Biochemist: The target is a DUF4806 domain-containing protein from Lasiini, a tribe of ants, and the chain shown may be one domain of it. The binder is a 69-residue minibinder.
Target sequence: MIIINLCRLNRFLLPHEKIIIRPADLPALPLTTEEELEKFEKYLSKDDNAGATICYMSQIIGPKDNIKEATYKILRKLISNTLAADFTLKGGKNLSKKCFEKLMLYEVVQGAILEKRSETEVPEIDAATSLWLKQALWRRQDDGSLGKRIKK
Starting binder: MLTRKERSQIEFLRRFARRRGLLPEVEAALENPEASPEEIEERGEKKGSSYARFLFRLLRRLLRRIRRR

In silico complex, binder last:
Amino acid sequence: MIIINLCRLNRFLLPHEKIIIRPADLPALPLTTEEELEKFEKYLSKDDNAGATICYMSQIIGPKDNIKEATYKILRKLISNTLAADFTLKGGKNLSKKCFEKLMLYEVVQGAILEKRSETEVPEIDAATSLWLKQALWRRQDDGSLGKRIKK
Amino acid sequence: MLTRKERSQIEFLRRFARRRGLLPEVEAALENPEASPEEIEERGEKKGSSYARFLFRLLRRLLRRIRRR
């Protein structure tokens, strides 16, 4: 059964493109809790799930997106601001933040961009991801999940 | 001779391959300068997983760019 989502609506807007079907067992996205993240990491530990997810995510990258835009689009699809606020790319010195680069989820981010644009320099993906994660608390306040911070 | 960018991209491919137990296959492809792009992609199909196909597609694209220079 096909679940109604943005990919179905895009079929009506892009009739000449093949639609990559959402993998059947793909968990609901974006991930909002650590429990959901742990389940998704187990899902991605299987090679066919990881490969299908990479291909599925690569289709959201537009032909005119720069690397930062492409990275942000994928991250927004995968992980909520609330959950993202727990991470930095490399992790915190005193364990205050978890390490994002160790996740199989991050392999999907890097892989989706490389699948679409294989010439991409991976450090640019890393830099965009690091910045996006550092800003997660600010974005969380702006999306209404917490009160806005007084200063940015 | 490989540029700094190309070495970096190969190193990321090796990291991906190592995590998934595909490093021997990737190293074999890198060591064979006569392997055609089609042969490289066929190795991904032979492993049968969608991850292997993705990884060898990336490898084929990288090697095609290097050889065209």
What does the site look like?

Structural biologist: It is built from target helices and the loops beside them. Acidic residues line it (Asp47, Asp48, Glu107, Glu115, Glu119, Glu121), with greasy spots at Ile54, Leu114 and Val122. The binder lays helices 1 and 4 across it. Keep in mind that every structure and every binding effect we discuss is computed; none has been measured.

Biochemist: The first step is R15L, S50L and Y51F. Binder Arg15 has no steady target contact. Ser50, on helix 4, hydrogen-bonds to the backbone of target Asp48 and Ala52 and packs on Gly51. Tyr51 packs on Asp47, Gly51, Ile54 and Glu107, and hydrogen-bonds to Glu107. I was wondering whether you might tell me if this change makes for a weaker predicted binder.

Structural biologist: Not weaker; stronger, in fact, by the prediction. All three substitutions join the incumbent. Leu50 now packs on target Asp48, Gly51 and Ala52, and its own backbone still hydrogen-bonds to Asp48. Phe51 keeps the packing and gives up the hydrogen bond. Greasier side chains probably suit this patch, though the three changes can't be separated.

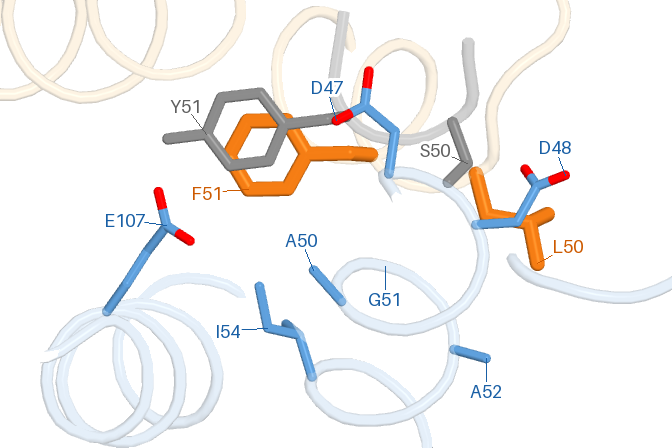
Y51F and S50L on the binder, old side chains gray and new ones orange, with target residues including Asp47, Asp48, Ala52 and Ile54 in blue. Each close-up shows one of several predicted models, with close polar atoms joined by dashes; the discussion ignores those that don't recur across predictions.

Biochemist: Next, R20M, G48N and R61E. Binder Arg20 forms salt bridges with target Asp47 and Glu107 and hydrogen-bonds to the backbone of Leu44 and Ser45. Gly48 only brushes Asp48. Arg61 pairs with Glu115 and packs on Ser118. True or false: the binder is no longer predicted to bind as well as the incumbent.

Structural biologist: True, it is predicted to bind far less well, and the incumbent stays. The variant has no reliable placement, so there are no new contacts to read. One likely factor is charge: Glu61 would put a negative group where Arg61 had met the acidic Glu115.

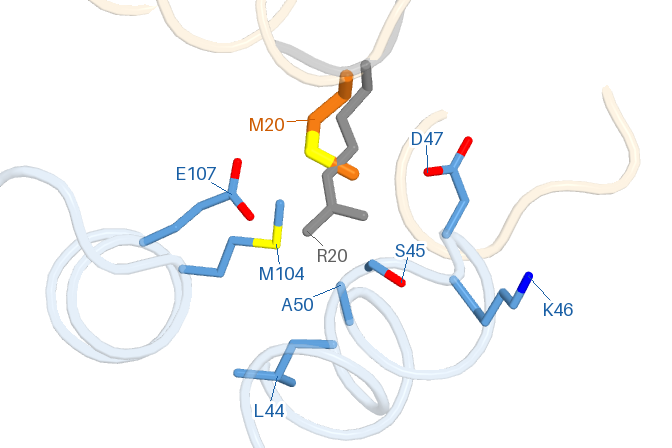
R20M laid onto the earlier design's pose, with target residues including Leu44, Ser45, Asp47 and Glu107.

Biochemist: Then R4K, L50V and L58K. Binder Arg4 has a salt bridge with target Glu121, Leu50 has the packing we just saw, and Leu58 packs on Leu114. True or false: this makes a weaker predicted binder.

Structural biologist: True, it becomes much weaker in the prediction, so nothing is carried forward. Again the pose can't be trusted. Lys58 would set a charge against greasy Leu114, which may be part of the trouble, but R4K and L50V came along with it.

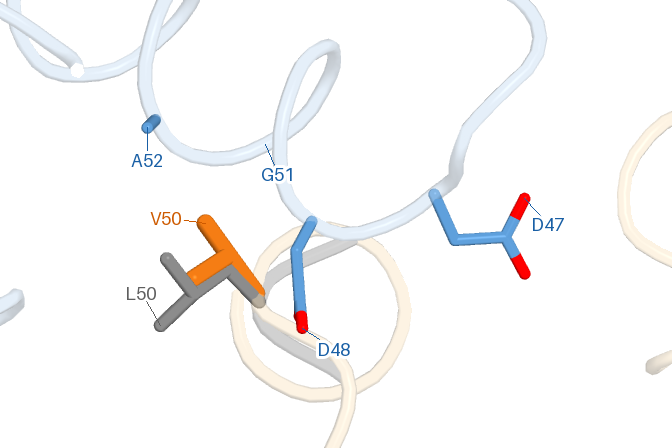
L50V laid onto the earlier design's pose, with target residues Asp47, Asp48, Gly51 and Ala52.

Biochemist: The next step is K5N, L50N and R57M. Binder Lys5 hydrogen-bonds to the backbone of target Glu119 and packs on Glu121, Leu50 is as before, and Arg57 has a salt bridge with Glu115. I'd be thankful if you could tell me whether this variant loses or gains predicted affinity.

Structural biologist: It loses affinity, by a large predicted margin, and the incumbent is unchanged. The binder isn't placed with confidence. Asn50 is polar where Leu50 was greasy, a plausible cost, but two positive charges disappear in the same step.

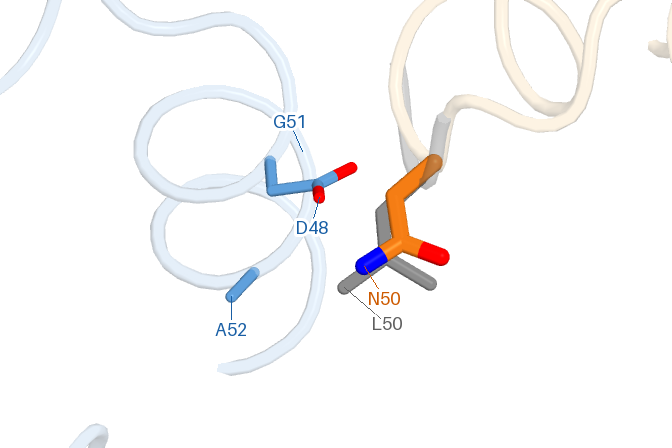
L50N on the binder, with target residues Asp48, Gly51 and Ala52.

Biochemist: Now R20E, F54L and R61T. Binder Arg20 and Arg61 hold the acidic contacts already described, and Phe54 packs on target Ile54, Gly111 and Glu115. If we make these substitutions, do we lose predicted affinity?

Structural biologist: Yes, predicted affinity falls sharply, and none of them is kept. No dependable contacts remain to describe. Glu20 would probably be repelled by target Asp47 and Glu107, the very residues Arg20 pairs with.

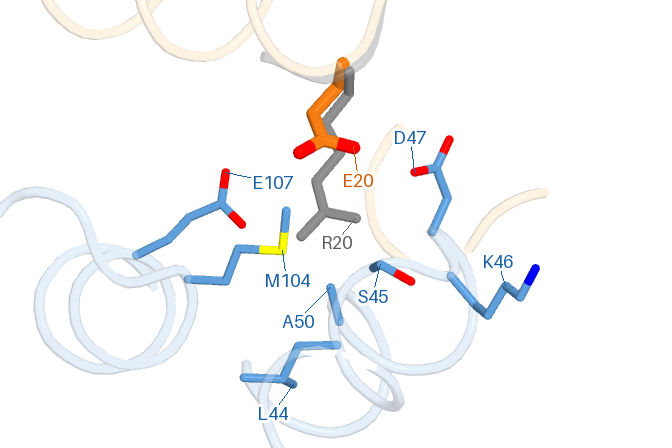
R20E laid onto the earlier design's pose, with target residues including Leu44, Asp47, Met104 and Glu107.

Biochemist: A35I and R43I come next. Neither binder residue, one in a loop and the other on helix 3, has a steady target contact. Indicate the direction of any change in predicted binding.

Structural biologist: Upward: binding is predicted to improve, and both substitutions enter the incumbent. Ile35 and Ile43 still don't touch the target. Elsewhere, binder Leu58 now also packs on target Ser118, but the contacts don't really explain the gain.

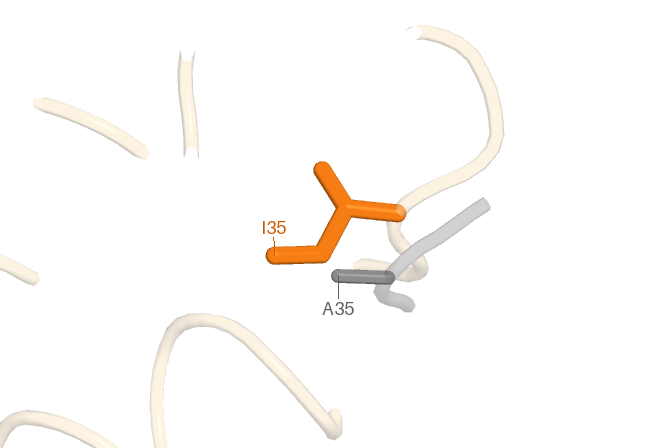
A35I on the binder, where no target residue is close enough to be drawn.

Biochemist: Next, F12I, F16Y and G48A. On helix 1, binder Phe12 packs on target Val122 and Phe16 on Leu114; Gly48 grazes Asp48. I was wondering whether this gives a weaker predicted binder.

Structural biologist: Yes, a much weaker binder by the prediction, and the incumbent stands. The pose is too uncertain to show what replaced those contacts. Ile12 lacks the aromatic ring of Phe12, which may matter, but the step doesn't isolate it.

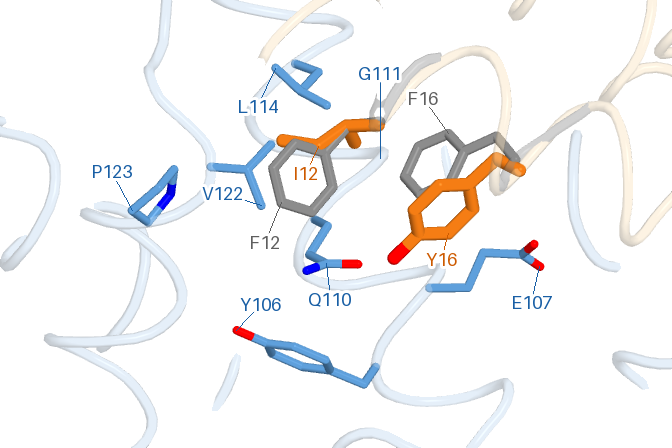
F16Y and F12I laid onto the earlier design's pose, with target residues including Glu107, Gln110, Leu114 and Val122.

Biochemist: Then R20Y, S49V and F51I. Binder Arg20 has its acidic partners, Ser49 lightly touches target Asp47 and Asp48, and Phe51 packs on Asp47, Gly51, Ile54 and Glu107. True or false: the variant is no longer predicted to bind as well as the incumbent.

Structural biologist: True, it is expected to bind far less well, and the incumbent remains. The model can't settle where this binder sits. Tyr20 carries no positive charge to answer target Asp47 and Glu107, a likely contributor.

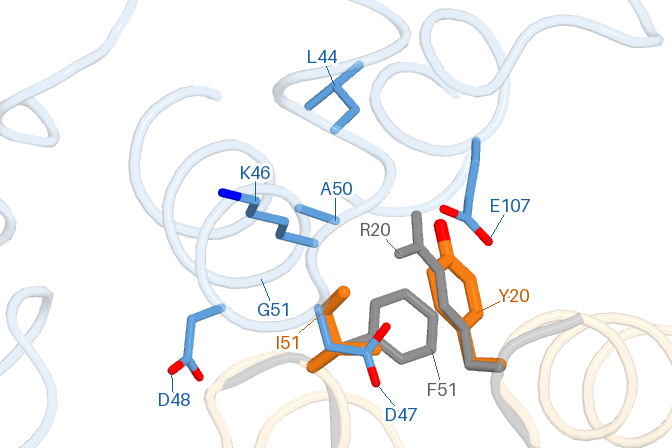
R20Y and F51I laid onto the earlier design's pose, with target residues including Asp47, Asp48, Gly51 and Glu107.

Biochemist: R20Y returns, now with F51W and L58M. Binder Leu58 packs on target Leu114 and Ser118; the other two contacts are unchanged. True or false: this makes a weaker predicted binder.

Structural biologist: True, much weaker as predicted, so the incumbent holds. Its contacts can't be read with confidence either. The loss of charge at 20 may again count, and Trp51 is bulkier than Phe51, but their shares are unknown.

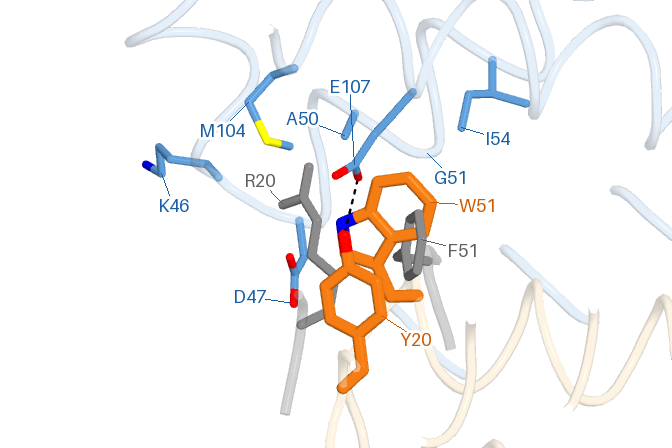
F51W and R20Y on the binder, with target residues including Asp47, Ile54, Met104 and Glu107.

Biochemist: Next, F51L, F54Y and R65L. Binder Phe51 and Phe54 pack as described. Arg65 hydrogen-bonds to target Ser118, both side chain and backbone, and packs on Ser118 and Glu119. Does this variant lose or gain predicted affinity?

Structural biologist: It loses predicted affinity, plainly but less drastically than in many other steps, and the incumbent stays. This one can be read. Leu51 packs on target Asp47, Ala50 and Gly51 but no longer on Ile54 or Glu107. Tyr54 keeps its packing and adds a hydrogen bond to the backbone of Gly111. Leu65 merely grazes Ser118; being nonpolar, it can't replace the hydrogen bonds of Arg65, which probably hurts.

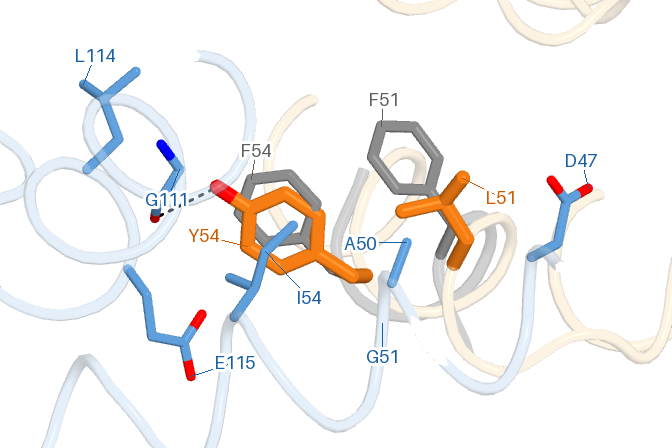
F51L and F54Y on the binder, with target residues including Asp47, Ile54, Gly111 and Glu115.

Biochemist: Now Q9T and L58I. Binder Gln9 hydrogen-bonds to the backbone of target Glu119, and Leu58 packs on Leu114 and Ser118. If we make these, do we lose predicted affinity?

Structural biologist: Yes, the predicted loss is large, and neither is adopted. Thr9 makes only faint contact with Leu114, Thr120 and Val122, while Ile58 keeps Leu114 but drops Ser118. Thr9 is shorter than Gln9, so reach may be the problem. Binder Arg65 does gain a salt bridge with Glu119, evidently not enough to compensate.

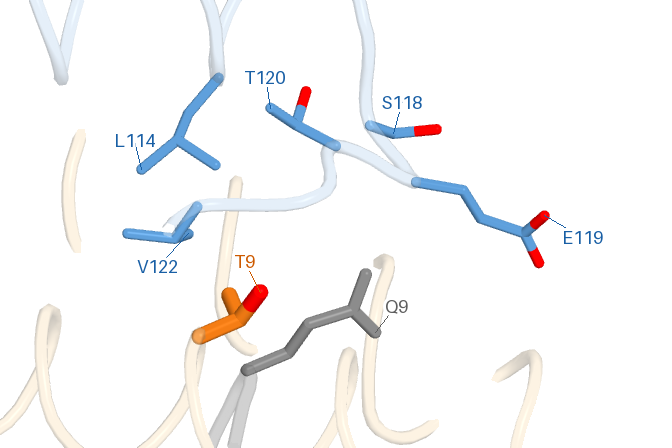
Q9T on the binder, with target residues including Leu114, Glu119, Thr120 and Val122.

Biochemist: Position 9 again: Q9M, with R53K and L58V. Binder Gln9 and Leu58 are as before, and Arg53 has no steady target contact. What is the direction of any predicted change?

Structural biologist: Downward: binding is predicted to deteriorate, and the incumbent is retained. Met9 touches target Leu114, Ser118 and Thr120 only lightly, Lys53 still reaches nothing, and Val58 packs on Leu114 alone. Met9 is nonpolar, so it can't make the side-chain hydrogen bond of Gln9, one possible reason. Arg65 also loses its hydrogen bond to the Ser118 side chain.

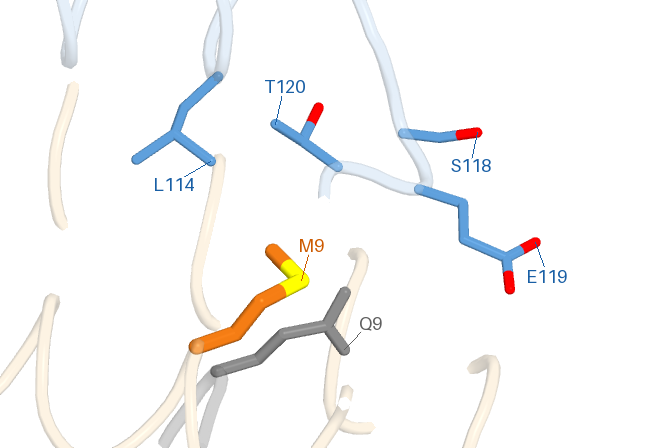
Q9M on the binder, with target residues Leu114, Ser118, Glu119 and Thr120.

Biochemist: The next step is R19Y, L50K and R57L. Binder Arg19 lightly touches target Glu101 and Glu107, Leu50 packs on Asp48, Gly51 and Ala52, and Arg57 pairs with Glu115. I was wondering whether this is a weaker predicted binder.

Structural biologist: Yes, far weaker by the prediction, and the incumbent is untouched. No trustworthy pose emerges. Losing the positive charges at 19 and 57 on an acidic surface is a reasonable suspect. Lys50 would bring one near Asp48, yet that doesn't rescue the combination.

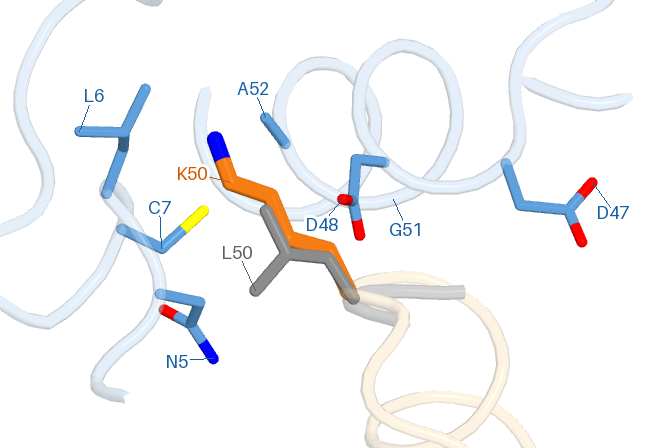
L50K laid onto the earlier design's pose, with target residues including Asn5, Asp47, Asp48 and Ala52.

Biochemist: Then K5S, F12M and F16E. Binder Lys5 packs on target Glu121, Phe12 on Val122 and Phe16 on Leu114. True or false: it is no longer predicted to bind as well as the incumbent.

Structural biologist: True, the prediction is far worse, and no substitution is kept. The binding pose is left unresolved. Glu16 would add a negative charge close to target Glu107, which is likely unfavorable, though Lys5 and Phe12 are lost too.

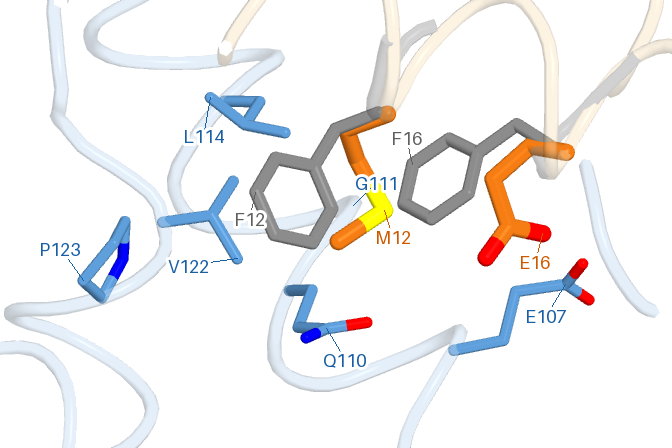
F16E and F12M laid onto the earlier design's pose, with target residues including Glu107, Gln110, Leu114 and Val122.

Biochemist: Next, S8G, R53E and R61M. Binder Ser8 brushes target Pro123, Arg53 has no steady contact, and Arg61 bonds with Glu115 and packs on Ser118. True or false: this makes a weaker predicted binder.

Structural biologist: False; predicted binding barely shifts. With no clear gain, the incumbent stays. Gly8 touches nothing steadily, Glu53 forms a salt bridge with target Arg8, and Met61 keeps Ser118 but loses Glu115. The new salt bridge may offset the lost one.

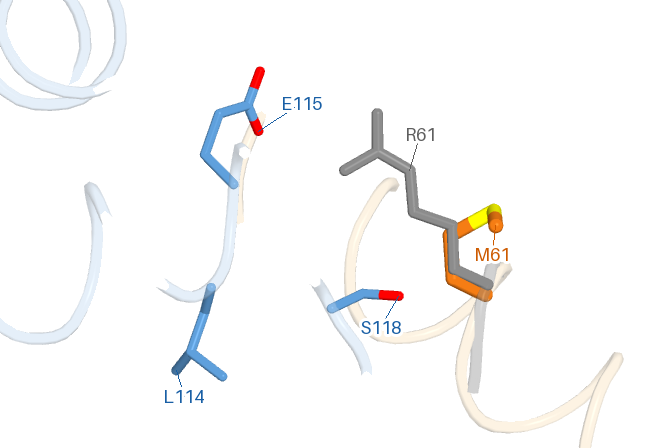
R61M on the binder, with target residues Leu114, Glu115 and Ser118.

Biochemist: Now F16K, A17G and L58V. Binder Phe16 packs on target Leu114, Ala17 has no steady contact, and Leu58 packs on Leu114 and Ser118. Does this variant lose or gain predicted affinity?

Structural biologist: It gains predicted affinity, and all three substitutions are carried forward. Lys16 packs on target Glu107 and hydrogen-bonds to Gln110; its positive charge probably suits that acidic neighbor. Gly17 still touches nothing, and Val58 only skims Leu114. Binder Ser8 gains a hydrogen bond to the backbone of Val122, while Gln9 loses the one to Glu119. The step doesn't show which substitution matters most.

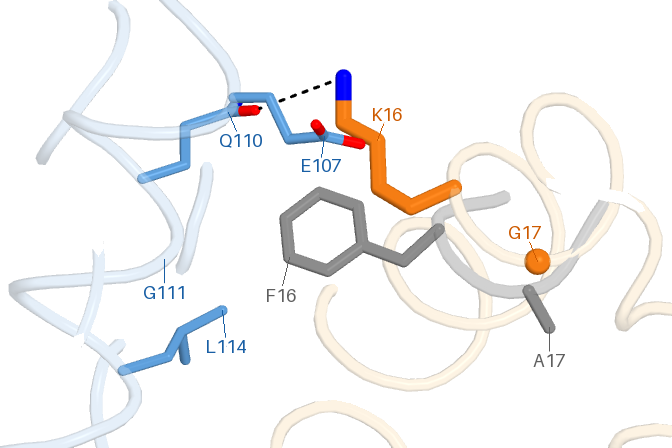
F16K and A17G on the binder, with target residues Glu107, Gln110, Gly111 and Leu114.

Biochemist: Where does that leave us?

Structural biologist: That last variant is the overall best, predicted to be far better than the starting design, with a confidently modelled interface.
Final binder: MLTRKERSQIEFLRLKGRRRGLLPEVEAALENPEISPEEIEEIGEKKGSLFARFLFRVLRRLLRRIRRR

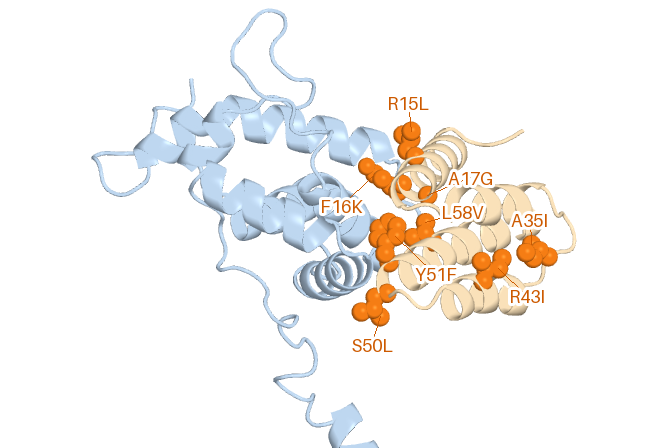
The whole final complex, target pale blue and binder pale orange, with side chains that differ from the start as orange spheres.

Biochemist: So what does this target want from a binder?

Structural biologist: The predictions favor positive charge facing its acidic residues. Arg20 is the clearest case: Met, Glu and Tyr all appear only in variants that fare far worse, though always alongside other changes. Arg57, facing Glu115, follows the same pattern with Met and Leu. Lys16 suits the ground near Glu107 and Gln110, where Glu and Tyr sit in failing combinations. Arg61 is less strict: Glu and Thr come with large losses, but Met is tolerated in one combination.

On helix 4, the predictions favor Leu at 50, against Asp48, Gly51 and Ala52; Val, Asn and Lys all come with large losses. They favor Phe at 51 and 54, since no replacement tried for either appears in an improved variant. On helix 1, Phe12 looks worth keeping, and so does Gln9, whose side chain reaches the backbone of the 118–120 stretch. At 58, Val is acceptable in the best design, though it also appears in a weaker one.

What to avoid, then, is negative charge facing Asp47, Glu107 or Glu115, and polar or charged side chains at 50. Positions away from the interface deserve attention too: Ile35 and Ile43 come with a predicted gain that the contacts can't explain. Since nearly every step mixes substitutions, these are leanings, best checked one change at a time.